The target is an SCP2 domain-containing protein from Bacillaceae.

Target sequence: MEKEVIRMLDECKMRYHLKALMPEKPFLVTFDNGSEAMTIALGRRVELAVVSLENPEADFLITGSPGCIQELLNGKEKLSLLSRRNEVKVTGTFRGLLFVESILTLCRVHDSEPVVI

Starting minibinder sequence: GLREILREAREAFEDVFGALLILARDRAFPEEVRDLVEGFLDEIDDYLRRKVRGRLSAEDAALIEEVREEAKGERLGPREFFEALERRVARRAA

Folding the sequences together gives this model.
Amino acid sequence: MEKEVIRMLDECKMRYHLKALMPEKPFLVTFDNGSEAMTIALGRRVELAVVSLENPEADFLITGSPGCIQELLNGKEKLSLLSRRNEVKVTGTFRGLLFVESILTLCRVHDSEPVVI
Amino acid sequence: GLREILREAREAFEDVFGALLILARDRAFPEEVRDLVEGFLDEIDDYLRRKVRGRLSAEDAALIEEVREEAKGERLGPREFFEALERRVARRAA
Repeated sequence: MEKEVIRMLDECKMRYHLKALMPEKPFLVTFDNGSEAMTIALGRRVELAVVSLENPEADFLITGSPGCIQELLNGKEKLSLLSRRNEVKVTGTFRGLLFVESILTLCRVHDSEPVVI
Repeated sequence: GLREILREAREAFEDVFGALLILARDRAFPEEVRDLVEGFLDEIDDYLRRKVRGRLSAEDAALIEEVREEAKGERLGPREFFEALERRVARRAA
């Protein structure tokens, strides 16, 4: 899980246009796979980073199996679809759902991404 | 009631959609933005259905379902879906 989270955050940092989506107030998202949990901070004026390896009081919580969380972080499945199928559990606002799904989609890594760096 | 639930849901949608429009204006991630916007209709529908099952009358549930079928048949976008719902709620109150 940690590797996939860090990769997603690195993509968000490289894709500077995503600042338009980032909130002014830091938004905390927790991914919990049943064995481990990681919380990230998303915001326009904060470093996009892992801020805890525990399950702190987050603005948005995603709980699911390790496989489901991995597919979500790799951009292979949509958050809303996994939630609709009850394969993940989501705790947070509707605005949070739309925002987090947008970030997960826009930060996915394409298999055929050219080697420019 | 339903009117307040719609107001809250639309406010959330417009907030995120406004940010996505900035990306679209700058031609950043055009296919991904389109996919997200197209998917928002299903997300709005699912949110309203969850609220209906726990909190709203059978009358409200039927109205939401009618507009959902209209949106599918006419290929309405998320903004048009909210407008149709709001129009139906306003007409019922008159």

All structures and changes in binding described here are computed, and none has been checked by experiment.

## Trial 1: L36Y/G39A

The parent, meaning the best design so far, is initially the starting sequence. In its second helix, Leu36 packs against target Glu101, Ser102, Thr105 and Leu106, while Gly39 grazes target Lys78. L36Y/G39A is predicted to weaken binding sharply, and the substitutions are dropped. The variant has no reliable bound pose from which to read contacts. Tyrosine may be too bulky for the leucine's site, though the added methyl at 39 could also interfere.

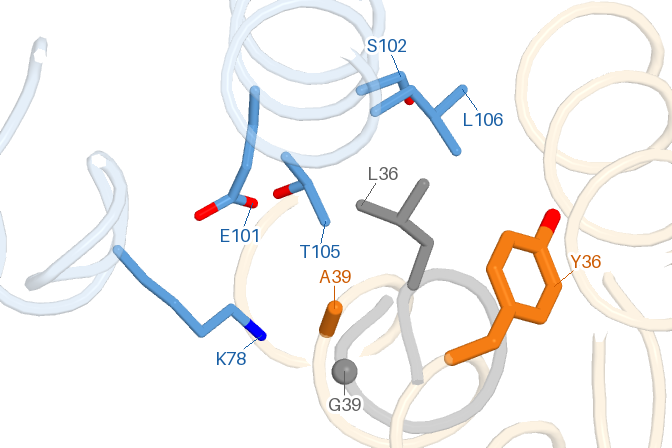
L36Y/G39A overlaid on the parent's pose near target Lys78, Glu101, Ser102, Thr105 and Leu106, with old side chains gray, new ones orange and target residues blue. Dashes in these pictures mark polar contacts in a single prediction; the text goes by what most predictions agree on, which may be fewer bonds.

## Trial 2: F13L/L36E

Binder Phe13, in the first helix, only brushes target Leu98. F13L shrinks it, and L36E puts a charge on the well-packed position 36. The variant is expected to be a much weaker binder and is discarded. Its placement is uncertain, but a carboxylate beside target Glu101 and Leu106 would plausibly suffer both repulsion and loss of water.

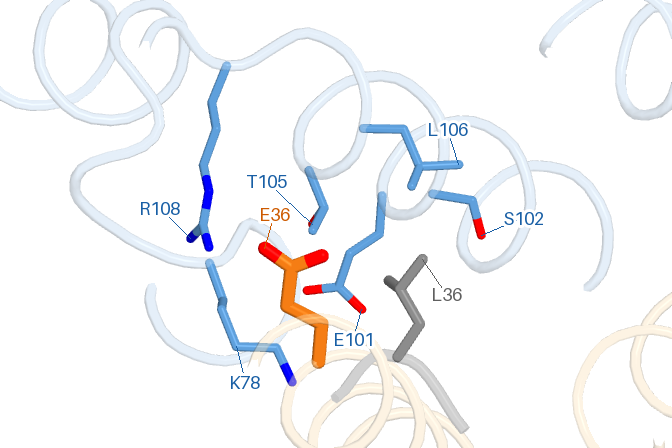
L36E overlaid on the parent's pose, with target Glu101, Ser102, Thr105 and Leu106.

## Trial 3: V16Q/Y47H

Binder Val16, in the first helix, rests on target Leu98, and Tyr47, in the second, lies against target Phe94. V16Q/Y47H is predicted to strengthen binding and becomes the parent. Gln16 keeps the Leu98 contact and adds hydrogen bonds to target Arg95 and Ser102, while His47 still packs on Phe94. An amide that reaches polar partners valine cannot use is an attractive explanation, although the two substitutions are not tested apart.

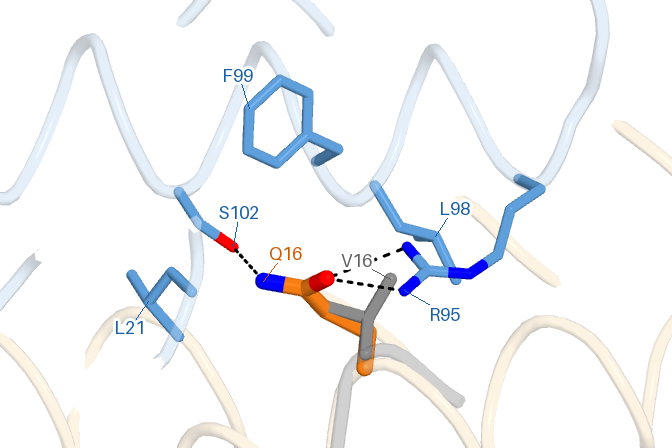
V16Q with target Arg95, Leu98 and Ser102.

## Trial 4: L36W/I44E

L36W puts the largest side chain against target Glu101, Ser102, Thr105 and Leu106. I44E replaces a binder isoleucine that packs on target Phe94. Together they are predicted to weaken binding greatly, so the parent stays. No dependable complex emerges. Crowding at 36 or a charge against the Phe94 ring could each be responsible.

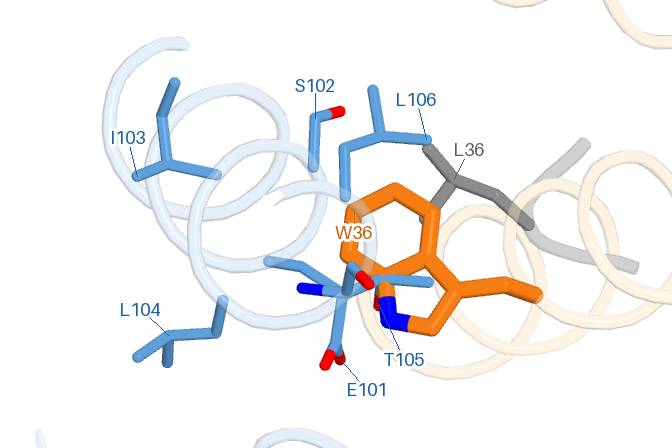
L36W overlaid on the parent's pose, with target Glu101, Ser102, Thr105 and Leu106.

## Trial 5: R27I/F40H

Binder Arg27 packs against and hydrogen-bonds to target His17, and binder Phe40 sits on target Leu98. With R27I/F40H, the design is expected to be a far weaker binder, and neither substitution is kept. The binding mode is unresolved. Isoleucine cannot make the arginine's hydrogen bond, and histidine is a more polar partner for Leu98, so both may cost something.

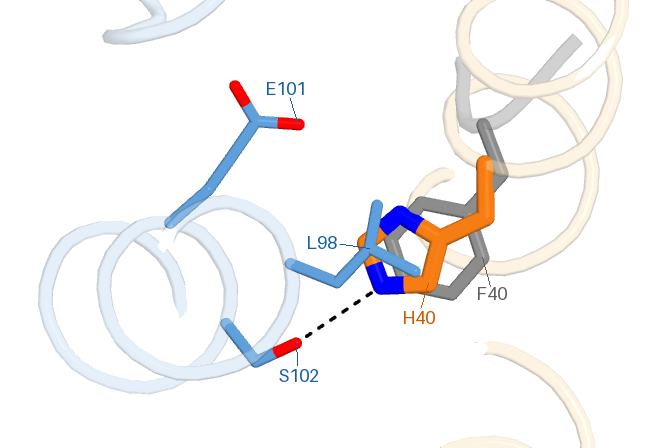
F40H with target Leu98, Glu101 and Ser102.

## Trial 6: L36A/E43K

L36A cuts binder Leu36 back to a methyl group. E43K reverses the charge of binder Glu43, which touches target Ser80, Leu98 and the like-charged Glu101. The pair is predicted to weaken binding severely and is set aside. Lysine ought to complement Glu101, but without a credible pose that cannot be checked. Any benefit may be swamped by lost packing at 36.

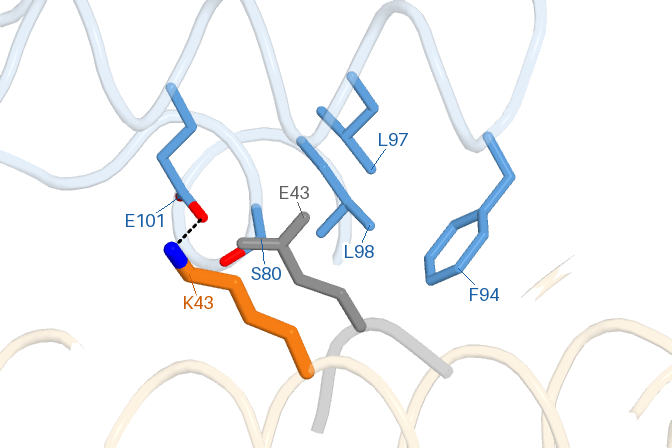
E43K with target Ser80, Leu98 and Glu101.

## Trial 7: L36M/D46E

These substitutions are both conservative. Binder Leu36 lies against the target helix carrying Ser102 and Leu106, and binder Asp46 forms a salt bridge with target Arg84. L36M/D46E is expected to give a much weaker binder, leaving the parent unchanged. No trustworthy pose shows why. Since glutamate retains the charge at 46, one inference is that position 36 needs leucine's shape as well as its hydrophobicity.

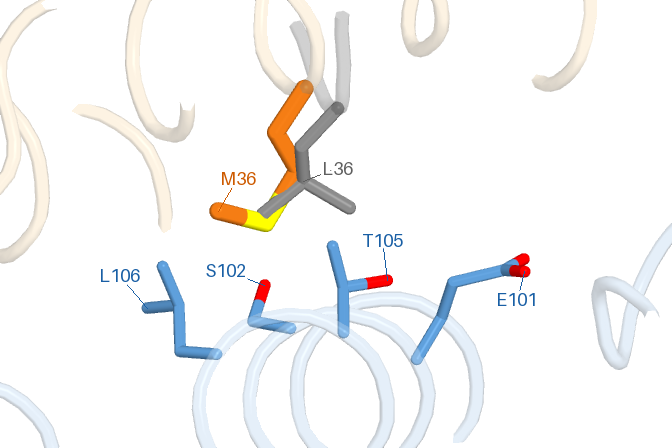
L36M with target Glu101, Ser102, Thr105 and Leu106.

## Trial 8: A9F/H47F

Binder Ala9 and His47 contact target Phe94 from different helices, and A9F/H47F makes both phenylalanine. This is predicted to weaken binding substantially and is not carried forward. The variant cannot be placed with confidence. Position 47 has already held the similarly sized tyrosine, so crowding by the new ring at 9 is a reasonable, unproven guess.

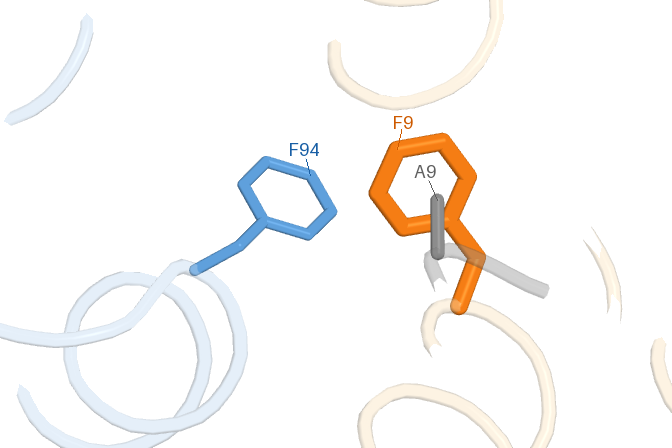
A9F with target Phe94.

## Trial 9: A12D/L23V

In the first helix, binder Ala12 touches target Phe94 and Arg95, and binder Leu23 touches target His17, Leu18 and Leu21. The A12D/L23V variant is expected to be a stronger binder and takes over as parent.

Asp12 keeps both contacts and brings negative charge near Arg95, though no salt bridge is modelled. Val23 holds both target leucines but leaves His17. Elsewhere, binder Glu32 gains a salt bridge with target Arg15, and binder Glu43 reaches target Leu97. The binder may be seated a little better, but the gain cannot be assigned to either substitution.

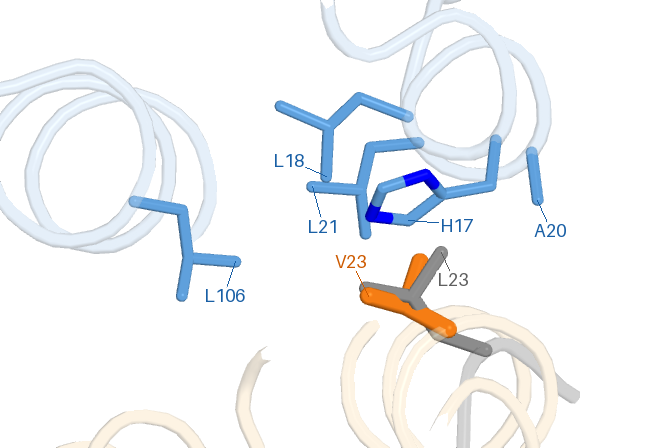
L23V with target His17, Leu18 and Leu21.

## Trial 10: F13Y/F29Y

F13Y/F29Y adds a hydroxyl to two binder rings: Phe13, at the fringe of target Leu98, and Phe29, which packs on target Arg15 and His17. The change is predicted to weaken binding markedly, and the parent is retained. The bound geometry is uncertain. Phe29 is more closely engaged, so it may have less room for a hydroxyl.

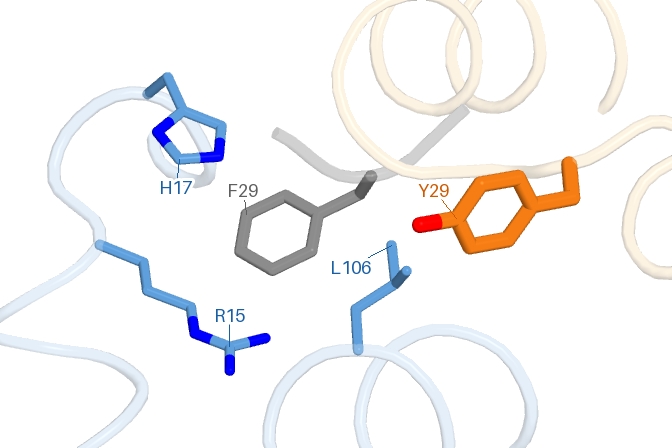
F29Y overlaid on the parent's pose, with target Arg15 and His17.

## Trial 11: F13Y/E43M

F13Y again alters the ring that skims target Leu98. E43M removes the charge from binder Glu43, which lies against target Ser80, Leu97, Leu98 and Glu101. Predicted binding is essentially unchanged, and the parent stays.

Tyr13 remains peripheral, and Met43 keeps the same neighbors. Binder Phe29 gains target Leu18, while binder Ile44 loses target Phe94. Removing the like charge near Glu101 brings no net benefit in this pairing. Tolerance of Tyr13 here points to F29Y as the likelier problem in trial 10.

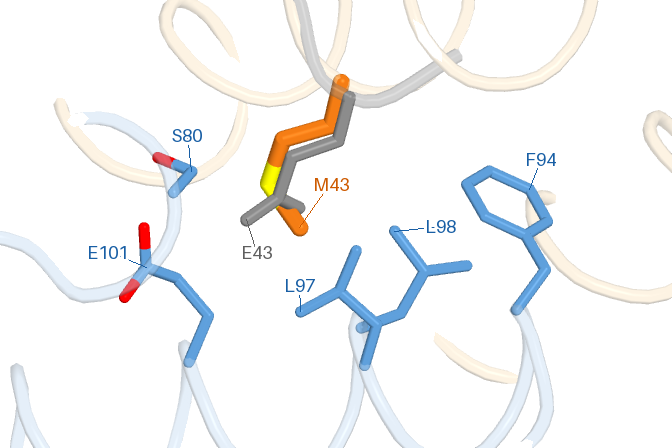
E43M with target Ser80, Leu97, Leu98 and Glu101.

## Trial 12: L36I/F40L

Binder Leu36 and Phe40, a helical turn apart, cover the target stretch from Leu98 to Leu106. L36I/F40L keeps both hydrophobic. The result is expected to be a far weaker binder and is rejected. No convincing pose is found. Isoleucine branches closer to the backbone and leucine is smaller than phenylalanine, so the pair may fit this surface poorly.

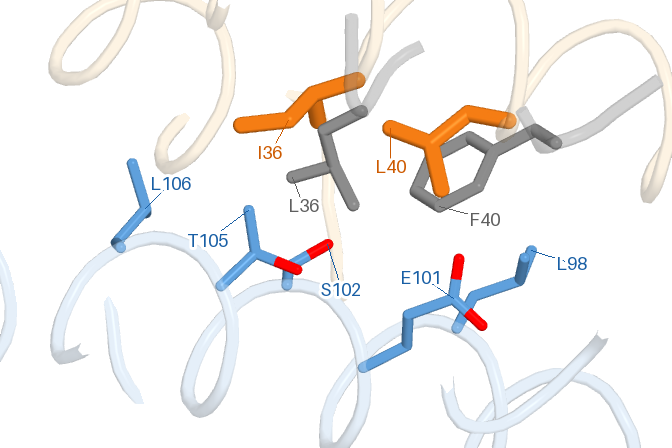
L36I/F40L with target Leu98, Glu101, Ser102, Thr105 and Leu106.

## Trial 13: F29D/H47F

F29D swaps the binder ring on target Arg15 and His17 for a short acid, and H47F changes the ring on target Phe94. A large weakening of binding is predicted, so neither is adopted. The variant lacks a reliable pose. Aspartate could in principle pair with Arg15, but that may not replace the ring's packing. H47F, also present in trial 8, remains a possible contributor.

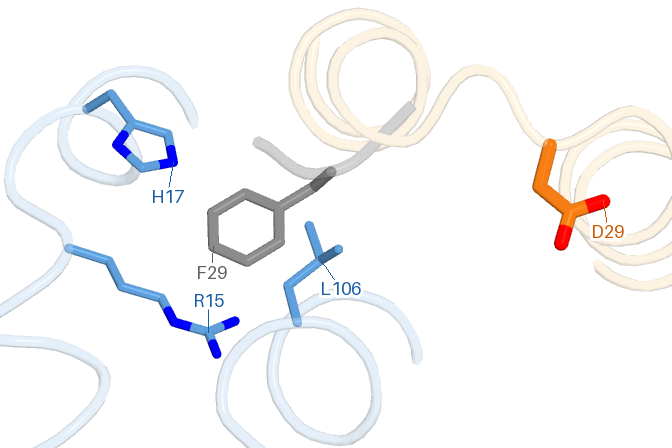
F29D overlaid on the parent's pose, with target Arg15 and His17.

## Trial 14: A19L/P30A

Binder Ala19 touches target Leu21, whereas binder Pro30, early in the second helix, has no consistent target contact. A19L/P30A is predicted to strengthen binding, and this variant is the new parent. Leu19 still packs on Leu21, and Ala30 makes no steady contact. The larger side chain may cover Leu21 more fully, or replacing proline may alter the helix favorably. The contacts do not distinguish these possibilities.

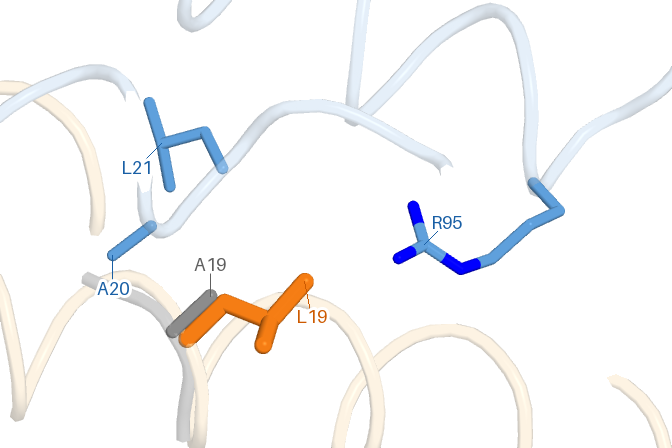
A19L with target Ala20, Leu21 and Arg95.

## Trial 15: F29L/E32L

Binder Phe29 now packs on target Arg15, His17 and Leu18. Binder Glu32 forms a salt bridge with Arg15, hydrogen-bonds to target His110 and touches target Leu106. F29L/E32L is expected to bind about as well as the parent, which remains in place.

Leu29 only grazes Arg15 and Leu18. Leu32 gives up the polar interactions and packs on target Thr105 and Leu106. New nonpolar contact may offset the losses, and an aromatic ring at 29 is evidently dispensable in this combination.

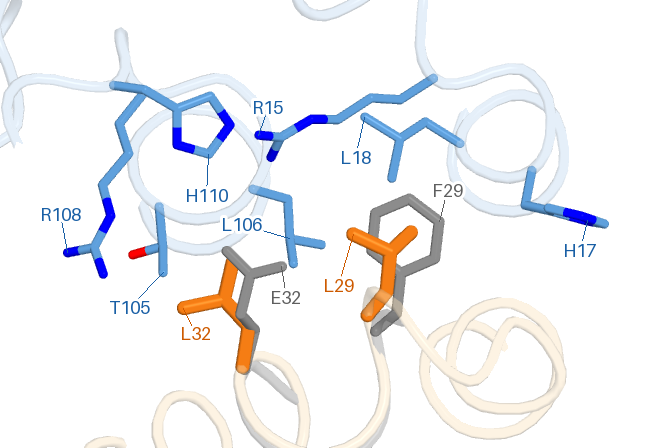
F29L/E32L with target Arg15, His17, Leu18, Thr105, Leu106 and His110.

## Trial 16: F29Y/I44Q

F29Y adds a hydroxyl to the binder ring beside target Arg15, His17 and Leu18, while I44Q makes a contact with target Phe94 polar. The variant is expected to be a much weaker binder and is dropped. Its pose is undetermined. The result echoes trials 4 and 10, suggesting that polar groups suit one or both of these positions poorly.

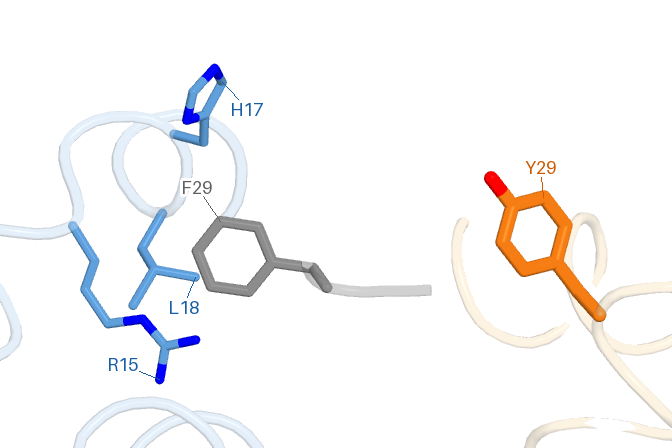
F29Y overlaid on the parent's pose, with target Arg15, His17 and Leu18.

## Trial 17: Q16V/V23L

Q16V/V23L restores two starting residues. Binder Gln16 hydrogen-bonds to target Arg95 and Ser102 and packs on Arg95 and Leu98, while binder Val23 sits on target Leu18 and Leu21. The reversion is predicted to weaken binding, so Gln16 and Val23 stay.

Val16 packs on target Leu98 and Phe99 without the hydrogen bonds, and Leu23 touches target His17, Leu21 and Leu106. Binder Glu43 and Asp46 gain packing, but binder Ile22, Asp26 and Phe40 lose contact with target Ala20, His17 and Glu101, respectively. This supports the value of Gln16 and Val23 as a pair without separating them.

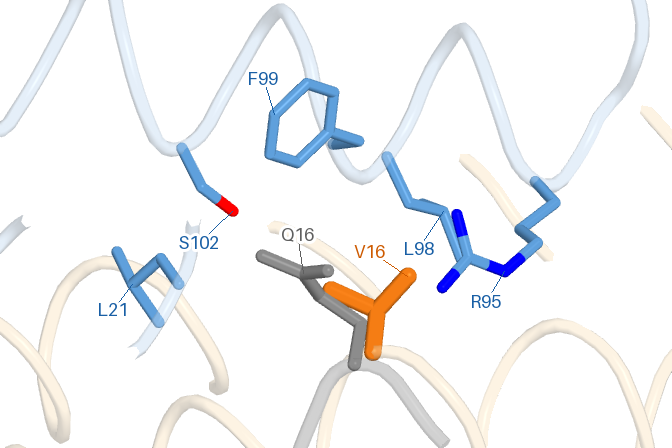
Q16V with target Arg95, Leu98, Phe99 and Ser102.

## Trial 18: L19A/F29N

L19A shortens the binder side chain on target Leu21, and F29N puts a small amide where the ring meets target Arg15, His17 and Leu18. Binding is predicted to weaken greatly, and the parent is kept. The variant has no well-defined pose. Earlier parents docked with Ala19, so suspicion falls mainly on Asn29, in line with the other polar replacements there.

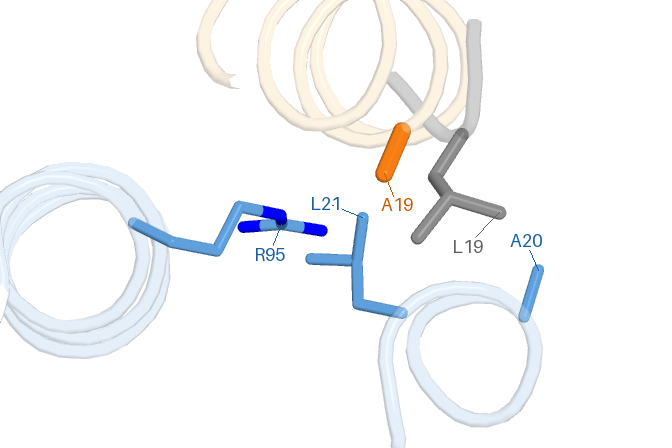
L19A with target Ala20, Leu21 and Arg95.

## Trial 19: L20A/E43P

Binder Leu20 packs on target Leu21, and binder Glu43 on target Ser80, Leu97 and Glu101. L20A/E43P is expected to be a weaker binder and is not retained.

Ala20 still touches Leu21, but Pro43 keeps only Ser80. Binder Ala9 loses target Phe94, and Gln16 loses its Arg95 packing and Ser102 hydrogen bond. Gln16 instead bonds to the target Leu21 backbone, binder Phe17 reaches target Leu98, and the binder Gly39 backbone bonds to target Lys78. A proline within the helix, a smaller residue at 20, or both may be shifting the binder.

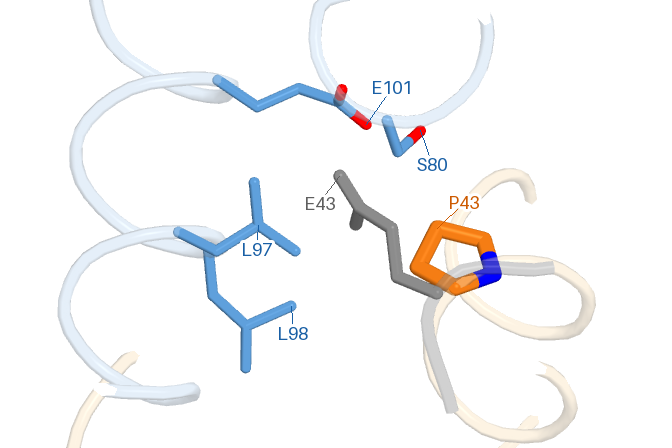
E43P with target Ser80, Leu97 and Glu101.

## The final design and what the target favors

The best design comes from trial 14 and carries A12D/V16Q/A19L/L23V/P30A/Y47H. It is expected to be a much stronger binder than the starting design, and its interface is modelled with confidence.

Final sequence: GLREILREAREDFEDQFGLLLIVARDRAFAEEVRDLVEGFLDEIDDHLRRKVRGRLSAEDAALIEEVREEAKGERLGPREFFEALERRVARRAA

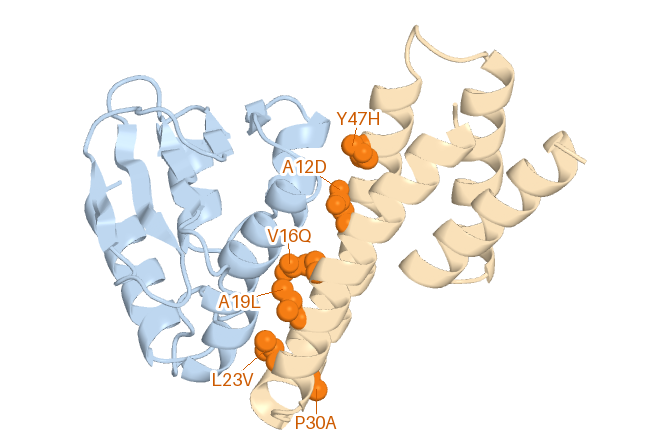
The final complex, with the target pale blue, the binder pale orange and side chains that differ from the start as orange spheres.

The predictions favor two helices that present well-fitted nonpolar side chains, supported by polar contacts. Because substitutions come in pairs, the preference at any one position is an inference.

On the binder's second helix, the predictions favor Leu36 against target Glu101, Ser102, Thr105 and Leu106. Every variant that replaces it, even with methionine or isoleucine, is expected to bind far more weakly. Phe40 suits target Leu98, and position 29 favors a nonpolar residue near target Arg15, His17 and Leu18: phenylalanine, or leucine when paired with Leu32. Around target Phe94, the preferred binder residues are a small Ala9, a hydrophobic Ile44 and His47.

On the first helix, the predictions favor Leu19, Leu20 and Val23 around target Leu21, with Gln16 hydrogen-bonding to target Arg95 and Ser102. Binder acids complement the target's arginines: Asp12 and Asp15 at Arg95, Glu32 at Arg15, and Asp42 and Asp46 at Arg84. Binder positions 13, 32 and 43 allow some variation.

The predictions argue against replacing binder Leu36 or Phe40, placing tyrosine, aspartate or asparagine at 29, making 44 polar, adding bulk at 9, or putting proline at 43.